The starting design is an antibody Fv that has no well-defined modelled position on its target, a YgiT-type zinc finger protein from Enterococcus. Every structure and outcome here is computed rather than measured.

Target: MKCNVCKTKMKDATTEIEVLVKGRKVKALNVPAYNCPNCDEIRMDELIEKLVQTYAKGSKEATFDFAEVKPRGVGITLGKK

Starting design: VH: QVQLKQSDAELVKPGASVKISCKASGYDFEDYHIHWVKQKPEQGLDWIGYINPEEGNTKYNEKFKDKVTLTADKSSSTASMHLNSLTSEDSAVYFCKRKDYAITYWGQGTTLTVSS VL: DILMTQSHKFMSTSVGDRVSITCKASQDIGYYLAWYQQKPGRSPKVLIYSARLSQTGVPDRFTGSGSGTDFTLTISNVQSEDLTDYFCQQGKSFPFTFGVGTKLELK

Here is the predicted structure of the unmutated complex.
């Protein structure tokens, strides 16, 4: 919740993260995170990090928008193709 | 769109004081700290300090503590830097900036010339 | 104060080359390092934050690496518009401090 550098209360934000999937670089856009309004500190929930890894593994694209990934209906399916 | 617009260049005499302003737009002014940076020609950059517009609290680089006073006016969304007792060593371009996790916004710079 | 050292004030290169600009911190700053580009008469533009993360809109030819005390900005396939000034900034502890810069010039 507080920044490790300046102790300022962190804000809800989005970030970009790059993931390696079998040697291929996949960029996730609009990933939920916390940022410091003063310095460079960025933090991300462990669950969100795991979902980014899962979505990246399912992505054929070099880039995907985390906010636009939809769970499949009955029996949730992450990432296709 | 986030914008930091700084006041015009200043030509002043030694011993005087000056105020350099930085008007923020495109976001809630209270939400982010404003940092100030000094750049002399052919020299590096110096971090001056910051102000939190929400609470008015500041932090100064020790080398500028007796030279600079930072203020923020919520009603006009304007951060200001006051420099006192000007000398030729204060001649520089001064920038305000706002940090965001993936994007840093800089003002266009204000050139201060201290000349007798 | 944390001293940021860029060992080369000037570096010569050609369009299409690969060049690496270095920055060394006087103490461990983890990943709290940013790389800036500055063209004459303009404000600085951040290229890399957290040592290795690209700011939105920065071309892929710019990559950052390193942690702790030794950091590198690598420009692959140098373009003519890349022939300008580059400097690092530590964001680990106050006062935040900058390297003096490296000017990239045409060979």
């Amino acid at each position: 919740m507080k920044c490790n550098v300046c102790k300022t209360k962190m804000k809800d934000a989005t970030t970009e993260i790059e993931v390696l999937v079998k040697g291929r670089k996949v960029k996730a856009l609009n990933v939920p995170a916390y940022n410091c309004p003063n310095c460079d500190e960025i933090r991300m929930d462990e669950l969100i990090e795991k979902l980014v890894q899962t979505y990246a593994k399912g992505s054929k694209e070099a880039t995907f928008d985390f906010a636009e990934v939809k769970p499949r209906g009955v029996g949730i399916t992450l990432g296709k193709k | 769109q986030v914008q930091l617009k700084q006041s015009d260049a200043e030509l002043v005499k030694p011993g005087a004081s000056v105020k350099i302003s930085c008007k923020a737009s495109g976001y809630d002014f209270e939400d982010y700290h404003i940092h100030w940076v000094k750049q002399k020609p052919e020299q590096g950059l110096d971090w001056i300090g910051y102000i939190n517009p929400e609470e008015g609290n500041t932090k100064y680089n020790e080398k500028f503590k007796d030279k600079v006073t930072l203020t923020a006016d919520k009603s006009s969304s304007t951060a200001s830097m006051h420099l006192n007792s000007l000398t030729s060593e204060d001649s520089a371009v001064y920038f305000c900036k706002r940090k965001d996790y993936a994007i840093t916004y800089w003002g266009q710079g204000t050139t201060l010339t201290v000349s007798s | 104060d944390i001293l940021m050292t860029q060992s080369h004030k000037f570096m010569s290169t050609s369009v299409g080359d690969r060049v690496s600009i270095t920055c060394k911190a006087s103490q461990d700053i983890g990943y709290y390092l940013a790389w800036y580009q500055q063209k004459p008469g303009r404000s600085p533009k951040v290229l890399i934050y957290s040592a290795r993360l690209s700011q939105t809109g920065v071309p892929d030819r710019f990559t950052g690496s390193g942690s702790g005390t030794d950091f590198t900005l690598t420009i692959s396939n140098v373009q003519s518009e890349d022939l300008t000034d580059y400097f690092c900034q530590q964001g680990k502890s106050f006062p935040f401090t900058f390297g003096v810069g490296t000017k990239l010039e045409l060979k």

Heavy- and light-chain residues carry the prefixes H: and L:, target residues have none, and numbering is sequential along each chain. Each candidate is built from and compared with the best design so far, called the template.

## Candidate 1: H:His33 and H:Ala102

With phenylalanine in place of H:His33 in CDR-H1 and arginine in place of H:Ala102 in CDR-H3, the design ranks higher and becomes the template. A defined pose emerges. H:Phe33 rests against Thr8, Pro37 and Asn38, its backbone hydrogen-bonded to that of Pro37, while H:Arg102 forms a salt bridge with Glu16. Either anchor, or both, could explain the gain.

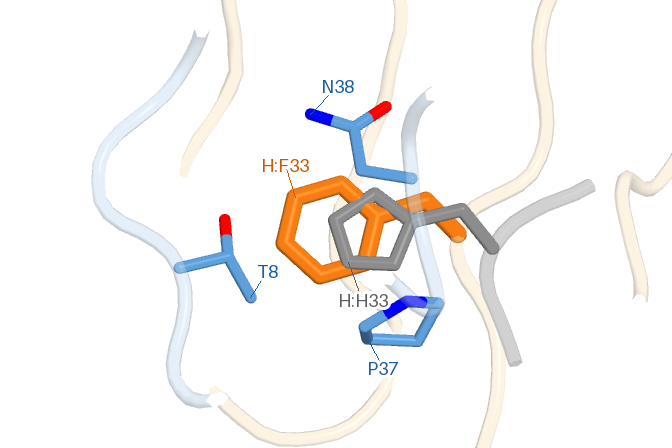
Phenylalanine (orange) in place of H:His33 (gray), with the target's Thr8, Pro37 and Asn38 in blue. Each close-up shows one of several predicted models, with close polar atoms joined by dashes; the text follows the consensus of the predictions, so the two can differ.

## Candidate 2: L:Tyr32 and L:Phe94

Phenylalanine in place of L:Tyr32 in CDR-L1 and aspartate in place of L:Phe94 in CDR-L3 are strongly disfavored by the calculation. No reliable pose remains. The first substitution removes the hydroxyl that likely makes the hydrogen bond to Glu41, and the second puts a charge where a ring covered Cys6.

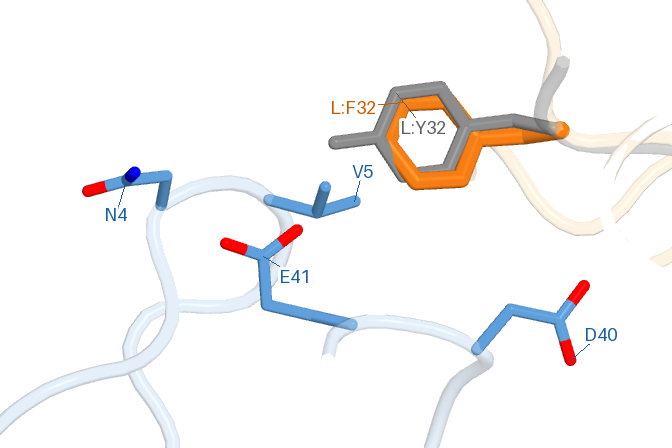
Phenylalanine in place of L:Tyr32, near Val5 and Glu41.

## Candidate 3: H:Asp31 and H:His35

Glutamine in place of H:Asp31 and leucine in place of H:His35, both in CDR-H1, sharply decrease predicted affinity. In the template, the aspartate pairs with Lys11 and the histidine hydrogen-bonds to the side chain and backbone of Asn38. Glutamine lacks the charge and leucine the polar atoms, which may be why the pose becomes uncertain.

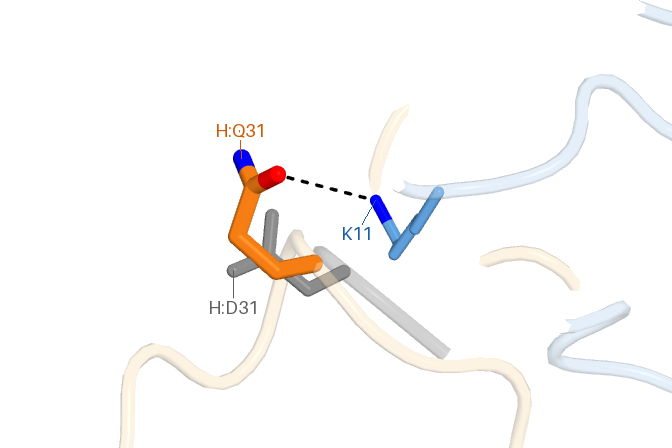
Glutamine in place of H:Asp31, near Lys11.

## Candidate 4: CDR-H2, CDR-H3 and CDR-L1

This candidate has aspartate in place of H:Tyr50, arginine in place of H:Lys99, and lysine in place of both H:Arg102 and L:Tyr32. It ranks far lower and cannot be placed reliably. Rings that lay against Asn38, Val5 and Glu41 give way to charges, and the partners of Asp40 and Glu16 change shape. The individual effects cannot be separated.

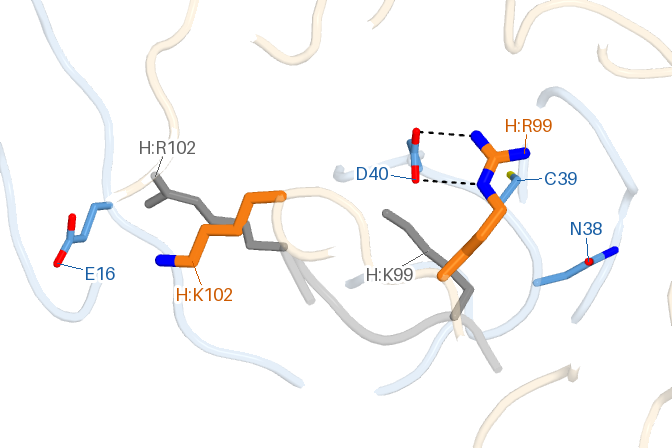
Arginine in place of H:Lys99 and lysine in place of H:Arg102, near Asp40 and Glu16.

## Candidate 5: H:Phe33 and H:Tyr101

The modelled interface deteriorates severely with leucine in place of H:Phe33 and asparagine in place of H:Tyr101 in CDR-H3. The phenylalanine covered the Pro37 patch, while the tyrosine met Ile42 and hydrogen-bonded to Thr15. Shrinking both plausibly removes too much contact to hold a pose.

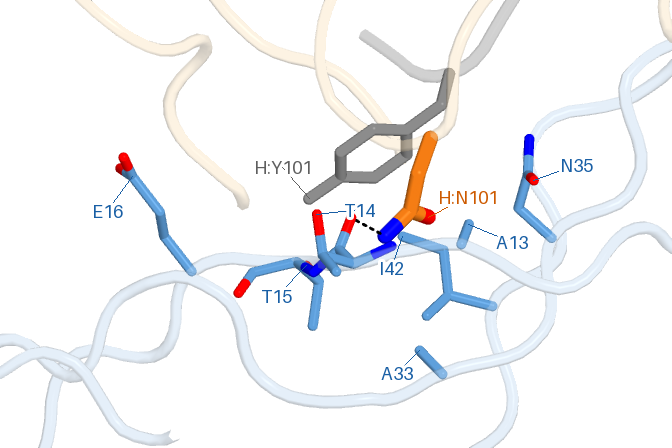
Asparagine in place of H:Tyr101, near Thr15, Asn35 and Ile42.

## Candidate 6: H:Tyr101

Isoleucine in place of H:Tyr101 outperforms the template in silico and is carried forward. The hydrogen bond to Thr15 goes, but packing extends from Thr15 and Ile42 to Ala13 and Asn35. A branched aliphatic side chain seems to fit these strands better than a ring does.

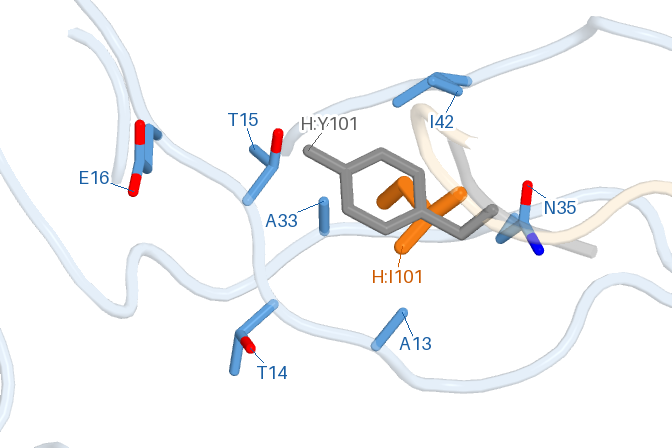
Isoleucine in place of H:Tyr101, among Ala13, Thr15, Asn35 and Ile42.

## Candidate 7: H:Tyr50 and L:Phe96

Predicted affinity decreases steeply with arginine in place of H:Tyr50 in CDR-H2 and threonine in place of L:Phe96 in CDR-L3. The old rings leaned on Asn38 and Val5 respectively. A flexible cation and a small polar group are probably poor stand-ins, and no clear pose survives.

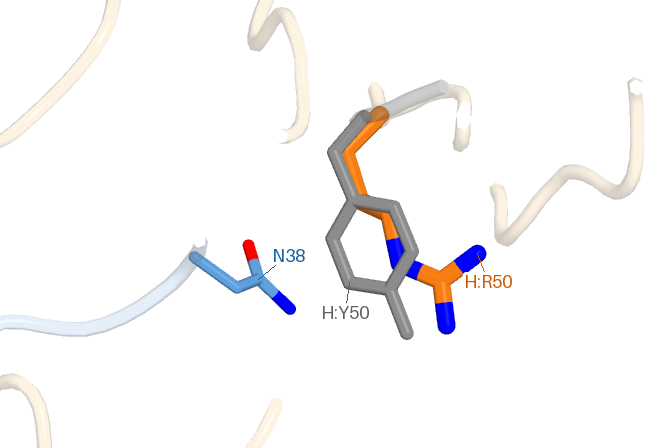
Arginine in place of H:Tyr50 near Asn38, with the variant overlaid on the template's pose.

## Candidate 8: H:Asn57 and H:Ile101

Serine in place of H:Asn57 in CDR-H2 and valine in place of H:Ile101 leave the ranking about level, so the template stays. Neither residue at H:57 engages the target steadily. Valine keeps only the packing on Asn35, and H:Asp100 loses its hydrogen bond to that residue, apparently at little cost.

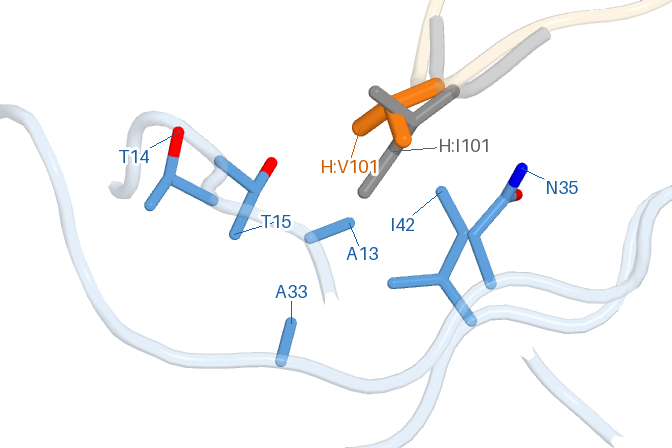
Valine in place of H:Ile101, near Thr15, Asn35 and Ile42.

## Candidate 9: H:Lys99 and the light-chain loops

Arginine in place of both H:Lys99 and L:Phe94, lysine in place of L:Tyr32 and histidine in place of L:Ser50 greatly underperform in silico. The pose is no longer defined. H:Lys99 had hydrogen-bonded to Asn35 and the backbones of Cys36 and Cys39, a niche that bulkier arginine may not fit. The rings on Val5 and Cys6 also disappear, whereas L:Ser50 had only grazed Asp40.

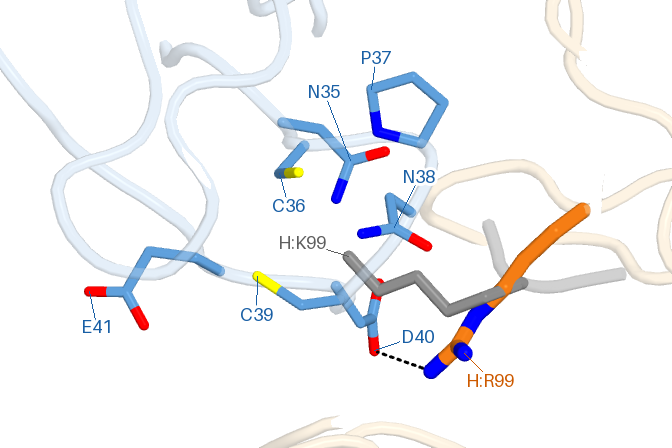
Arginine in place of H:Lys99, beside the stretch from Asn35 to Glu41.

## Candidate 10: H:Thr104

Arginine in place of H:Thr104 in CDR-H3 leaves predicted affinity essentially unchanged and is not kept. Where threonine had no lasting contact, arginine forms a salt bridge with Asp40. The hydrogen bond from H:Asp100 to Asn35 is lost, perhaps offsetting it.

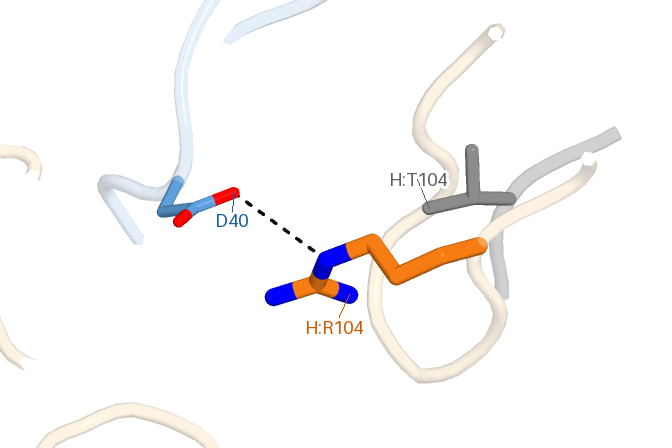
Arginine in place of H:Thr104, near Asp40.

## Candidate 11: L:Leu53 and L:Gln55

The calculation favors glycine in place of L:Leu53 together with serine in place of L:Gln55, and this becomes the template. Neither CDR-L2 position has a stable target contact before or after. The only addition brings L:Asp60 near the like-charged Glu18, so the contacts do not explain the gain.

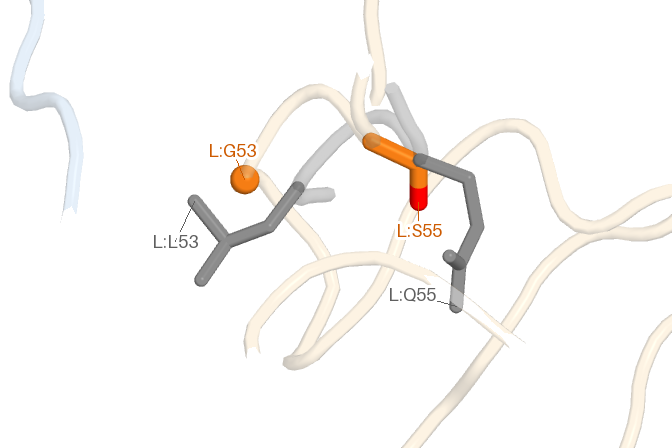
Glycine in place of L:Leu53 and serine in place of L:Gln55, with no target residue close enough to show.

## Candidate 12: H:Ile101 and H:Arg102

Restoring tyrosine in place of H:Ile101 and alanine in place of H:Arg102 makes the design rank much lower. Tyrosine reaches only Ile42, and alanine gives up the Glu16 salt bridge. Packing of L:Tyr49 on Ile42 and L:Phe94 on Val5 also goes, suggesting that this CDR-H3 pair helps seat the light chain.

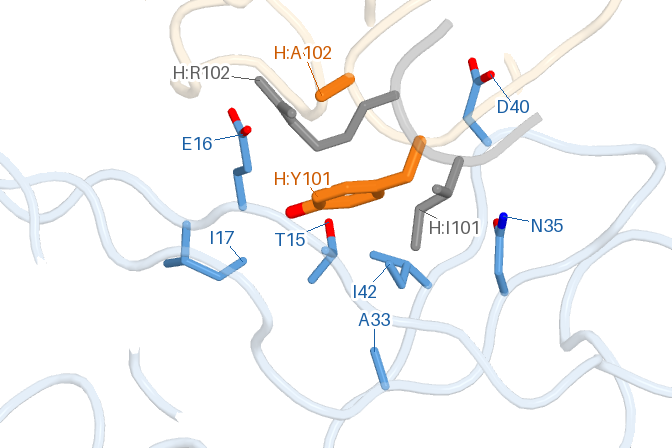
Tyrosine in place of H:Ile101 and alanine in place of H:Arg102, near Thr15, Glu16 and Ile42.

## Candidate 13: H:Asn57

On its own, serine in place of H:Asn57 ranks about even with the template and is not adopted. The position still has no consistent partner. Elsewhere, H:Tyr32 meets Lys11 and H:Lys99 bonds to the Glu41 backbone, without evident benefit.

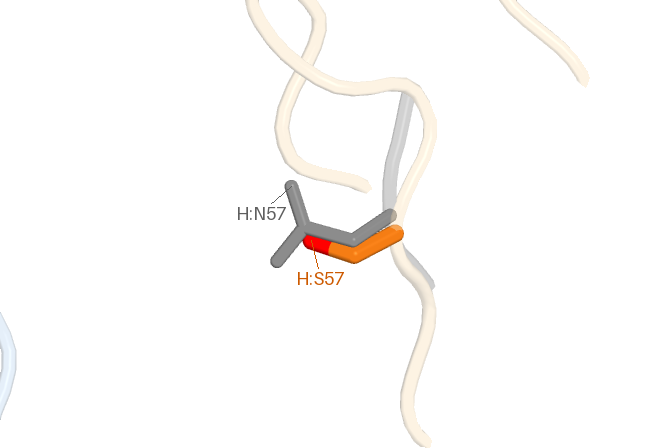
Serine in place of H:Asn57, with no target residue within drawing range.

## Candidate 14: CDR-H1, CDR-H3 and CDR-L1

With glutamate in place of H:Asp31, threonine in place of H:Ile103, arginine in place of H:Thr104 and asparagine in place of L:Tyr31, the modelled interface improves. All four enter the template.

H:Arg104 pairs with Asp40, although that substitution alone was neutral earlier. H:31 only brushes Lys11 and Pro37 before and after, and the other two positions make no steady contact. Elsewhere, H:His35 gains packing on Asn38, L:Phe96 meets Cys39 and H:Lys99 bonds to the Glu41 backbone, while H:Asp100 lets go of Asn35. The benefit may therefore be indirect.

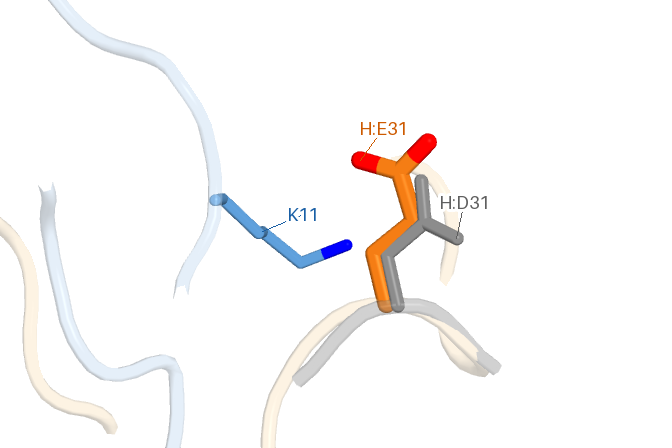
Glutamate in place of H:Asp31, near Lys11.

## Candidate 15: H:Phe33 and H:Tyr50

Asparagine in place of H:Phe33 and phenylalanine in place of H:Tyr50 are heavily disfavored by the calculation. The antibody adopts a different pose, in which H:Asn33 hydrogen-bonds to Asp40 and the Pro37 backbone while H:Phe50 merely skims Pro37 and Asn38. The new polar contacts apparently cannot replace the lost aromatic packing.

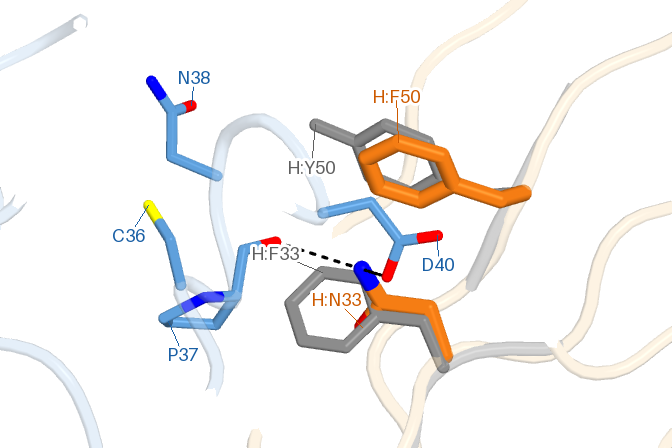
Asparagine in place of H:Phe33 and phenylalanine in place of H:Tyr50 near Pro37, Asn38 and Asp40, with the template overlaid on the new pose.

## Candidate 16: H:Arg104

Glutamate in place of H:Arg104 underperforms in silico. The salt bridge gives way to a negative charge beside Asp40, and repulsion probably disturbs the neighbors: H:His35 loses its packing on Asn38, and H:Lys99 its bonds to the Cys36 and Glu41 backbones.

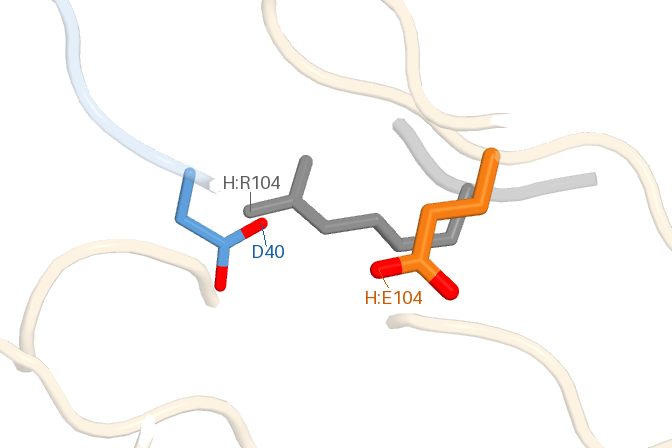
Glutamate in place of H:Arg104, near Asp40.

## What the target wants

Candidate 14 is the best design overall, ranking far above the start with a confidently predicted interface.

Final design: VH: QVQLKQSDAELVKPGASVKISCKASGYDFEEYFIHWVKQKPEQGLDWIGYINPEEGNTKYNEKFKDKVTLTADKSSSTASMHLNSLTSEDSAVYFCKRKDIRTRYWGQGTTLTVSS VL: DILMTQSHKFMSTSVGDRVSITCKASQDIGNYLAWYQQKPGRSPKVLIYSARGSSTGVPDRFTGSGSGTDFTLTISNVQSEDLTDYFCQQGKSFPFTFGVGTKLELK

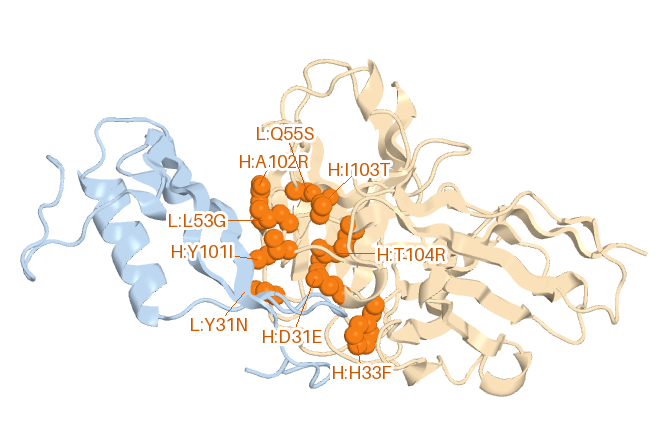
The final complex, with the target pale blue, the binder pale orange and side chains that differ from the start as orange spheres.

The predictions favor a binder that surrounds the target's loop from Cys36 to Ile42. That means aromatic rings at H:32 and H:33 against Pro37, histidine at H:35 and tyrosine at H:50 against Asn38, and lysine at H:99 bonding to the loop's backbone. On the adjoining strands, they favor a branched hydrophobic residue at H:101 and arginine at H:102 facing Glu16. The light chain supplies more rings: L:Tyr32, L:Phe94 and L:Phe96 around Val5, with the tyrosine also bonding to Glu41, and L:Tyr49 on Ile42. Most of these preferences are inferred from grouped substitutions or contacts alone, since only H:101 and H:104 among the contacting positions are changed singly.

The predictions argue against trading interface rings for charged or small polar groups, and against an acidic residue at H:104 beside Asp40, where threonine and arginine both serve. An extra salt bridge or hydrogen bond does not by itself raise predicted affinity, so the safer course is to preserve the close packing around the loop.